# Mutating a minibinder against an S-type pyocin domain-containing protein

The target was a bacterial S-type pyocin domain-containing protein.

Target sequence: MLSSPYGETNAKGKYSGRDYNSDKAGGPIQDLDWKTATIDREGVDKVKLHTGRFGESAENVVMIDRLEKILKGELQPTDTDKRFYTHEIRELERYRAVGVLDGVSPDDDGVTWNNTHTATLEDYKLSSDRSLLYTPEALKAGDE

Starting binder sequence: MSREKRRRLREYRRIYREALRLMEKLGVSPEDEDAFRFYSRMLMRKIAREKGIELRYREEKEVV

Backbone model:
Amino acid sequence: MLSSPYGETNAKGKYSGRDYNSDKAGGPIQDLDWKTATIDREGVDKVKLHTGRFGESAENVVMIDRLEKILKGELQPTDTDKRFYTHEIRELERYRAVGVLDGVSPDDDGVTWNNTHTATLEDYKLSSDRSLLYTPEALKAGDE
Amino acid sequence: MSREKRRRLREYRRIYREALRLMEKLGVSPEDEDAFRFYSRMLMRKIAREKGIELRYREEKEVV
Repeated sequence: MLSSPYGETNAKGKYSGRDYNSDKAGGPIQDLDWKTATIDREGVDKVKLHTGRFGESAENVVMIDRLEKILKGELQPTDTDKRFYTHEIRELERYRAVGVLDGVSPDDDGVTWNNTHTATLEDYKLSSDRSLLYTPEALKAGDE
Repeated sequence: MSREKRRRLREYRRIYREALRLMEKLGVSPEDEDAFRFYSRMLMRKIAREKGIELRYREEKEVV
């Protein structure tokens, strides 16, 4: 697969396999662990802040509803919930690091998303398999 | 096939082609399904804003 000589990308994620620009990803790749996540109100509010910048997304609505139930003790967190939660919060941190104001969706043809999303997957050593971040029910909602 | 269904298919094809063109310009593999989904949705939202078209999400699956 050839990268365009005029493209923005300069690297390929070791775990995600995605093409991105490592210089515009909001900092170097870290070694983070989603398994130790504690889902709390502050973090869920950050997830809502970050996901909301992208507009309506049925899969995110399903996952956020799950997080709200987890906060109420009505649902036990799964590995997928923890991966989604930590991913969205970490991606928000990378957005902030590249200078994007909270709640803003940059008009940059998705460049910021591509770089920060990819780097966030790499931070947690995750592939681009969407089932790592979304439950089957969320994926089904998004496909409709 | 109805005229409305054919019109929607043409809009899907146009968005699809534009998403692939954008990915090529950016240097992202055309086989990256994660990127393709994101860019397709980004373009759908952008077109809706620019043309004043409402995407009716719940009963709105008929557009997508």

All structures and outcomes described here were computed with a structural model, so they are plausible predictions that no measurement has confirmed.

## 1. Glu24Phe and Arg45Thr

Binder Glu24, in helix 1, had no steady target contact, while Arg45, in helix 2, hydrogen-bonded to the backbone of target Phe54 and Glu56 and lay against Gly55. Mutating both brought a large predicted loss. The variant could not be placed reliably on the target. Threonine was probably too short to replace arginine's backbone bonds, though the new phenylalanine may also have contributed.

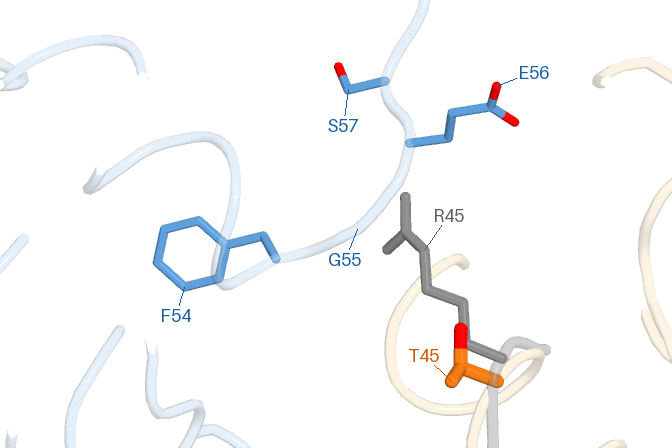
Arg45Thr beside target Phe54, Gly55 and Glu56, with the old side chain in gray, the new one in orange and target residues in blue. In every panel, a dashed line is a polar contact in that particular model; only those that persist from model to model count as bonds in the text.

## 2. Tyr39Gln and Tyr57Ile

In binder helix 2, Tyr39 rested on target Asp109 and Gly110 and hydrogen-bonded to the latter's backbone. Binder Tyr57, in helix 3, had no lasting contact. This variant was a much poorer predicted binder, with no well-defined binding mode. Losing the ring at position 39 was a plausible cause, but neither mutation was tested alone.

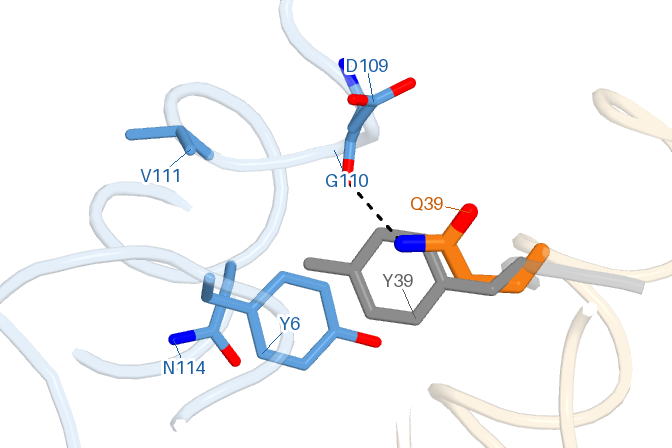
Tyr39Gln near target Tyr6, Asp109 and Gly110.

## 3. Glu31Leu and Lys61Ile

Neither Glu31, in a binder loop, nor Lys61, in helix 3, touched the target consistently. Making both hydrophobic was predicted to destabilize the complex. The binder's placement became uncertain, which the original contacts did not explain.

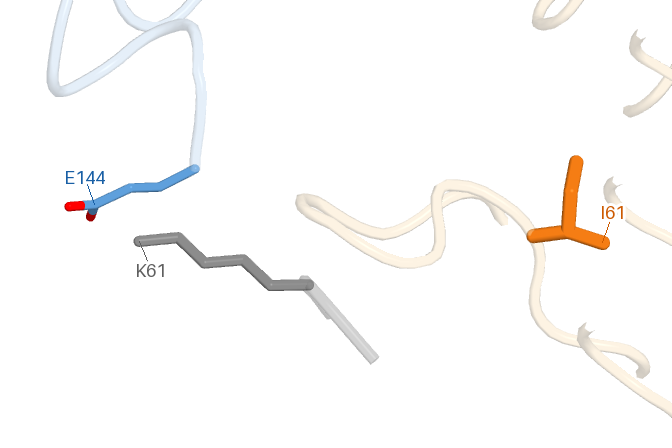
Lys61Ile near target Glu144, with the variant superimposed on the earlier design's pose.

## 4. Asp34Glu

Asp34, in binder helix 2, hydrogen-bonded to target His117. Lengthening it by one methylene left predicted binding about the same, and the mutation was not kept.

Glutamate retained that bond, formed a salt bridge with target Arg18, and lay against Trp113, His117, Ser128 and Arg130. The binder shifted, so that its Arg37 reached target Glu59 and Gly142 and its Tyr39 met target Trp113, while its Leu22 left target Asp109. Any benefit from the added contacts may have been offset by the rearrangement.

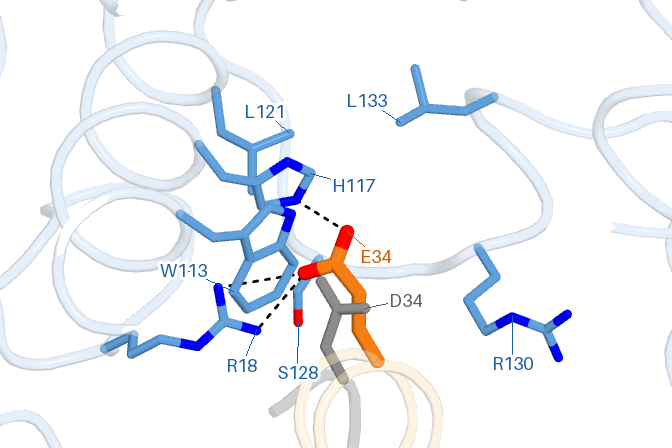
Asp34Glu among target Arg18, Trp113, His117, Ser128 and Arg130.

## 5. Ala35Val

Binder Ala35, in helix 2, only grazed target Arg18 and Trp113. Valine here produced a predicted loss. It packed against both residues and target Tyr6, but the binder moved, gaining contacts through its Asp34 and Tyr39 and losing the one made by its Leu22. The branched side chain may have crowded the site, and valine also suits a helix less well than alanine.

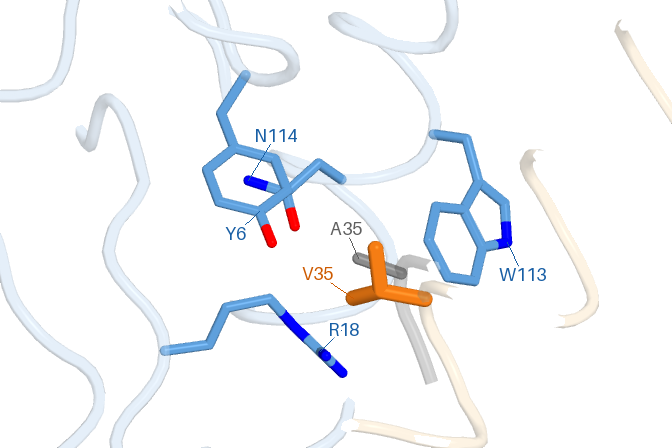
Ala35Val beside target Tyr6, Arg18 and Trp113.

## 6. Ala35Met

The same alanine, at the edge of target Arg18 and Trp113, became a long, flexible methionine. The predicted loss was large, and no dependable pose emerged. Because methionine is comfortable in helices, lack of room seemed the likelier explanation.

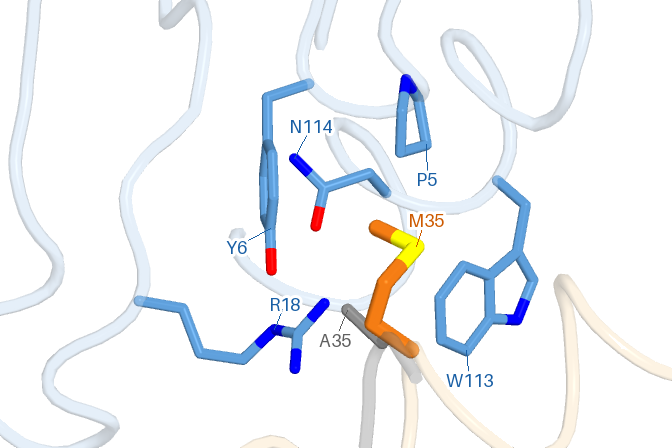
Ala35Met near target Pro5, Tyr6, Arg18 and Trp113.

## 7. Ala35Asp

Aspartate put a negative charge where binder Ala35 had brushed target Arg18 and Trp113. The result was a poorer predicted binder with no settled position on the target. The nearby arginine apparently could not compensate for fitting a carboxylate here. All three replacements were larger than alanine and fared worse, consistent with a tight space.

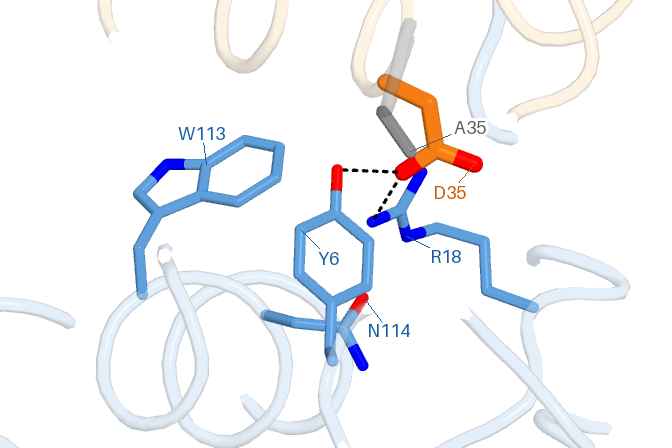
Ala35Asp beside target Tyr6, Arg18 and Trp113.

## 8. Ser2Arg and Asp34Glu

Binder Ser2, near the N terminus, had no steady partner, and Asp34 hydrogen-bonded to target His117. Together the mutations made no appreciable difference to predicted binding, so the starting sequence remained the best design so far.

Arg2 found no partner either, while Glu34 again engaged target Arg18, His117, Ser128 and Arg130. In the shifted pose, binder Glu33 paired with target Arg130 and binder Leu22 lost its contact. As with Asp34Glu alone, a richer local network did not translate into a predicted gain.

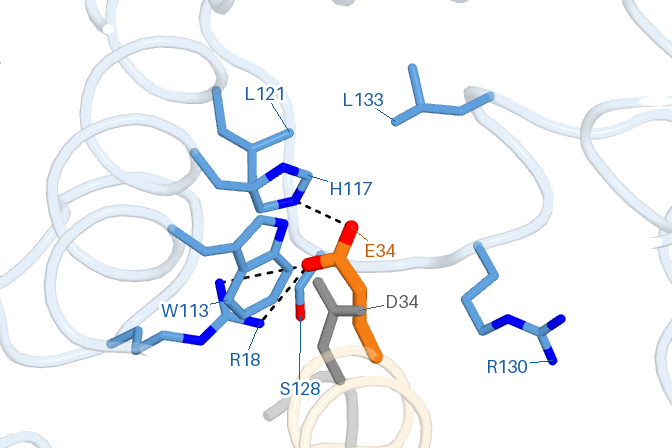
Asp34Glu with target Arg18, His117, Ser128 and Arg130.

## 9. Phe38Arg

Phe38, in binder helix 2, nestled against the aromatic rings of target Phe54 and Trp113. Arginine was predicted to destabilize the complex severely. No reliable pose remained, probably because a flexible, charged side chain could not reproduce the ring's hydrophobic packing.

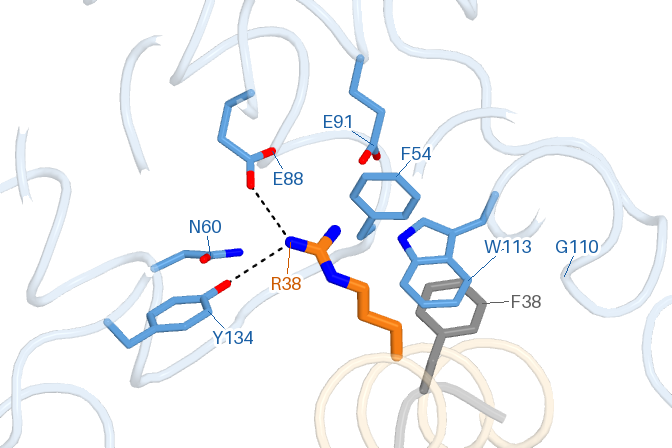
Phe38Arg amid target Phe54, Glu88, Glu91 and Trp113.

## 10. Gly27Pro and Glu31Leu

Both mutations fell in the loop after binder helix 1, where the Gly27 backbone hydrogen-bonded to target Thr9 and Glu31 had no regular contact. The pair gave a predicted loss and left the binding mode unresolved. Proline lacks an amide hydrogen and restricts the backbone, so it may have distorted the loop. However, Glu31Leu had also been part of the loss in variant 3 and could have shared the blame.

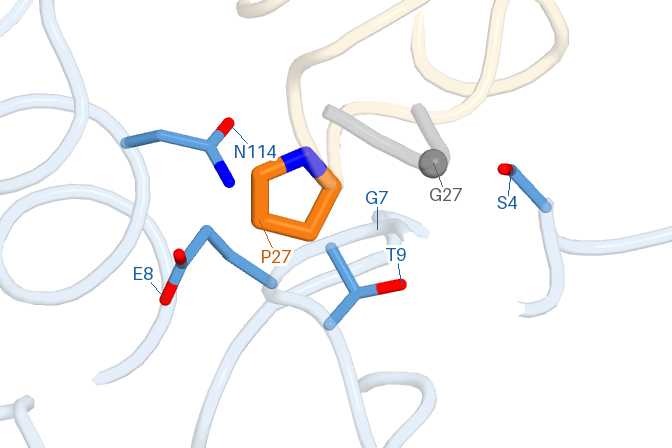
Gly27Pro near target Gly7, Glu8 and Thr9, with the variant overlaid on the earlier design's pose.

## 11. Phe38Val

A smaller hydrophobic residue replaced the binder ring that lay against target Phe54 and Trp113. This variant was a far poorer predicted binder and could not be positioned with confidence. Taken with Phe38Arg, it suggested that the site needed the size and flat shape of an aromatic ring as well as hydrophobicity.

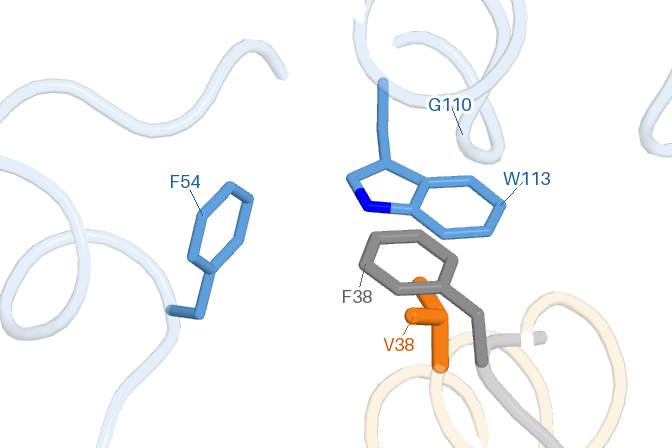
Phe38Val beside target Phe54, Gly110 and Trp113.

## 12. Asp34Thr

Threonine replaced the binder carboxylate that hydrogen-bonded to target His117. A predicted loss followed, with no clear pose. Since glutamate had been tolerated, the position probably favored a negative charge, a sensible match for nearby target Arg18 and Arg130.

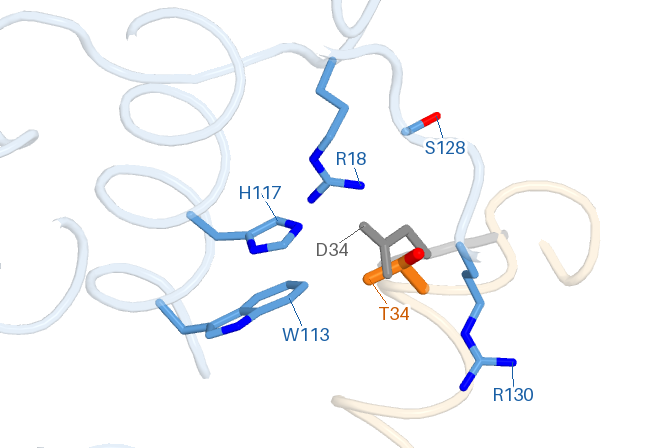
Asp34Thr among target Arg18, His117 and Arg130.

## 13. Tyr39His and Met42His

Binder Tyr39 contacted target Asp109 and Gly110, and binder Met42, a turn further along helix 2, also leaned on that aspartate. Histidines at both positions were predicted to destabilize the complex.

His39 packed against and hydrogen-bonded to target Tyr6 instead, while His42 only skimmed target Asp107. The binder shifted, gaining contacts through its Glu33, Ala35 and Arg37 and losing others through its Leu22 and Arg41. Giving up the packing on the target's Asp109–Gly110 loop may have outweighed what was gained.

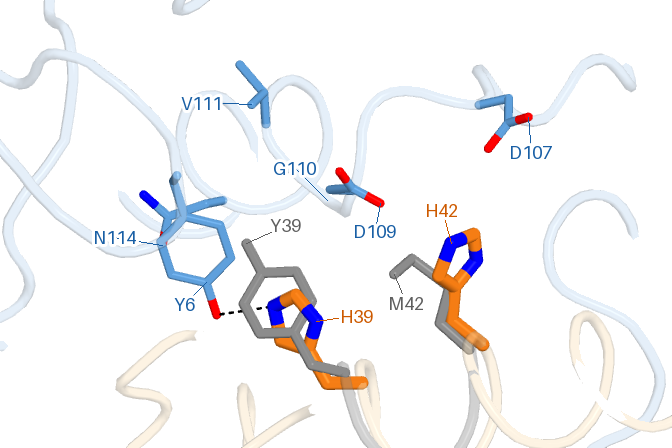
Tyr39His and Met42His near target Tyr6, Asp107, Asp109 and Gly110.

## 14. Asp34Glu and Val64Met

Binder Asp34 hydrogen-bonded to target His117, whereas Val64, at the binder's C terminus, made no persistent contact. This combination yielded a predicted gain and became the best design so far, carrying both mutations forward.

Glu34 formed a salt bridge with target Arg18, kept the His117 bond, and packed against His117, Ser128 and Arg130. Met64 had no steady partner. As the pose shifted, binder Tyr39 met target Tyr6 and Trp113, and binder Lys61 bonded to the backbone of target Ala141, while binder Leu22, Arg41 and Arg45 gave up contacts. Asp34Glu alone had been neutral, so Val64Met seemed to matter, at least in this pairing, but no direct contact explained how.

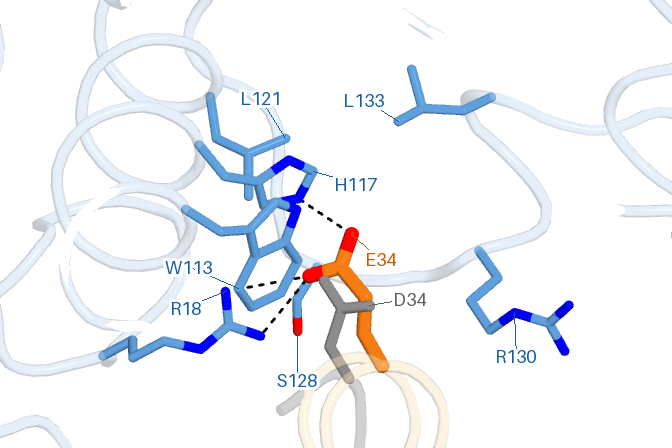
Asp34Glu surrounded by target Arg18, His117, Ser128 and Arg130.

## 15. Arg58Lys

Arg58, in binder helix 3, made only glancing contact with target Glu144. With lysine, predicted binding was essentially level with the best design so far, and the mutation was not retained. Lys58 had no steady contact, suggesting that the light touch had contributed little.

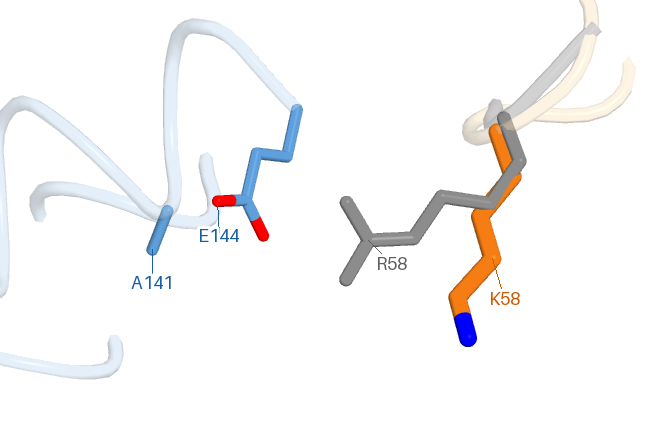
Arg58Lys near target Ala141 and Glu144.

## 16. Glu60Met

Glu60, also in binder helix 3, had no consistent target partner. Methionine was predicted to stabilize the complex, and this variant became the best design so far.

Met60 did not engage the target either. Elsewhere, binder Arg45 regained its packing against target Gly55, and binder Lys61 stopped packing against target Glu144. Removing a charge or altering helix 3 may have helped indirectly, but the contacts offered no clear explanation.

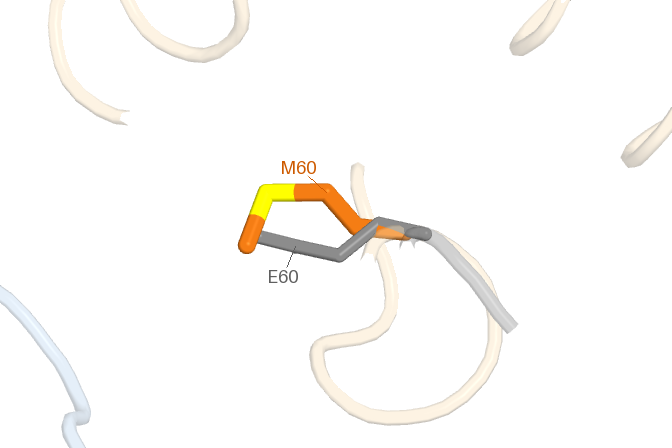
Glu60Met, with no target residue near enough to be drawn.

## 17. Arg45Tyr and Lys61Arg

Both original binder residues hydrogen-bonded to the target backbone, Arg45 at Phe54 and Glu56, and Lys61 at Ala141, Gly142 and Glu144. Replacing them caused a large predicted loss.

Tyr45 kept the packing on target Gly55 and the Glu56 bond but lost the Phe54 bond. Binder Arg61 held target Gly142 and Glu144 but not Ala141. New contacts from binder Tyr39 and Arg41 did not compensate. The backbone sites may have required the original donor geometry, although the two mutations' effects could not be separated.

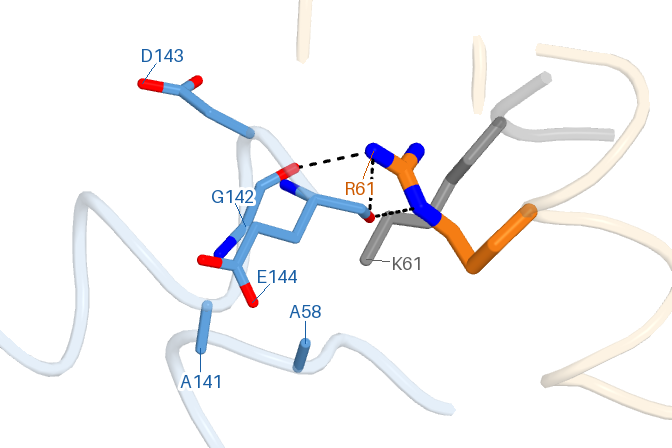
Lys61Arg beside target Ala141, Gly142 and Glu144.

## 18. Glu34Gly and Lys61Leu

Binder Glu34 engaged target Arg18, His117, Ser128 and Arg130, while binder Lys61 held the backbone at the target's C terminus. The double mutant was a much poorer predicted binder.

Gly34 scarcely reached target Trp113 and Arg130, and binder Leu61 merely brushed target Gly142 and Glu144. Binder Ala35 gained packing against target Trp113, but this probably counted for little against the removal of both polar anchors. Glycine may also have loosened helix 2.

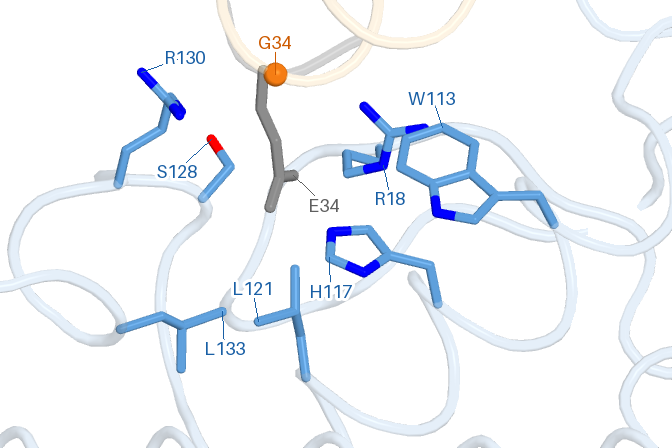
Glu34Gly among target Arg18, Trp113, His117 and Arg130.

## 19. Glu34Asn and Tyr39Leu

Binder Glu34 linked target Arg18 and His117. Binder Tyr39 by now hydrogen-bonded to the backbone of target Pro5 and Gly110 and packed against both, as well as Trp113. Mutating the pair was predicted to destabilize the complex greatly.

Asn34 still bonded to target His117 and touched Arg130, but the Arg18 salt bridge was gone. Binder Leu39 rested on target Tyr6, with no hydroxyl for backbone bonds. Binder Ala35 and Met42 picked up some packing, apparently too little to offset the missing charge, the missing phenol ring, or both.

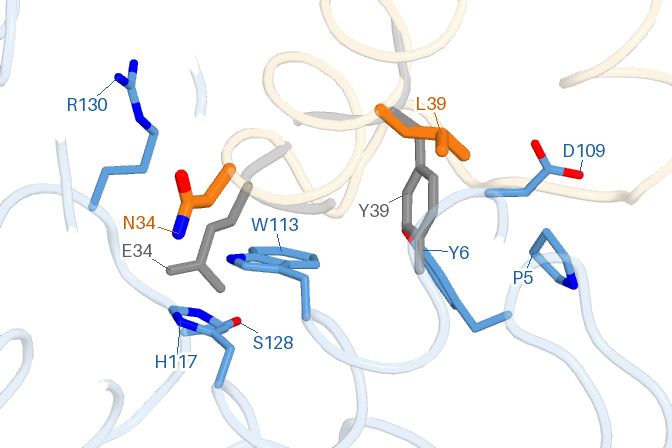
Glu34Asn and Tyr39Leu near target Pro5, Tyr6, Trp113, His117 and Arg130.

## What this target wants from a binder

The best design overall was variant 16, which carried Asp34Glu, Glu60Met and Val64Met and was a far better predicted binder than the start.

Final binder sequence: MSREKRRRLREYRRIYREALRLMEKLGVSPEDEEAFRFYSRMLMRKIAREKGIELRYREMKEVM

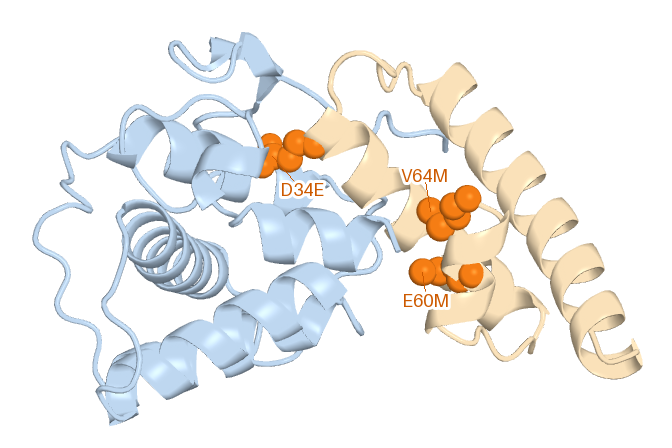
The final complex, with the target in pale blue, the binder in pale orange and the side chains from Asp34Glu, Glu60Met and Val64Met as orange spheres.

The predictions favored an interface built on binder helix 2, with an aromatic core: Phe38 against target Phe54 and Trp113, and Tyr39 offering its ring and hydroxyl to target Pro5 and Gly110. Binder position 35 did best as a small alanine. Position 34 favored an acid facing target Arg18 and His117, with glutamate making the fuller network, though it brought no predicted gain alone.

Around this core, the predictions favored long, basic hydrogen-bond donors, with binder Arg45 on the target backbone at Phe54 and Glu56 and binder Lys61 at the target's C terminus. Support for these, as for binder Tyr39 and Met42, came only from paired mutations. The final model also matched charges at positions never mutated: binder Asp32 and Glu33 paired with target Arg18 and Arg130, and binder Arg37, Arg41 and Lys46 met the target acids Glu59, Asp143, Asp107 and Asp109. The methionines at binder positions 60 and 64 accompanied predicted gains without steady contacts, so they offered no general rule.

The predictions disfavored enlarging binder Ala35, replacing the ring at 38 or removing the charge at 34, along with every combination that disturbed the backbone bonds made from positions 39, 45 and 61.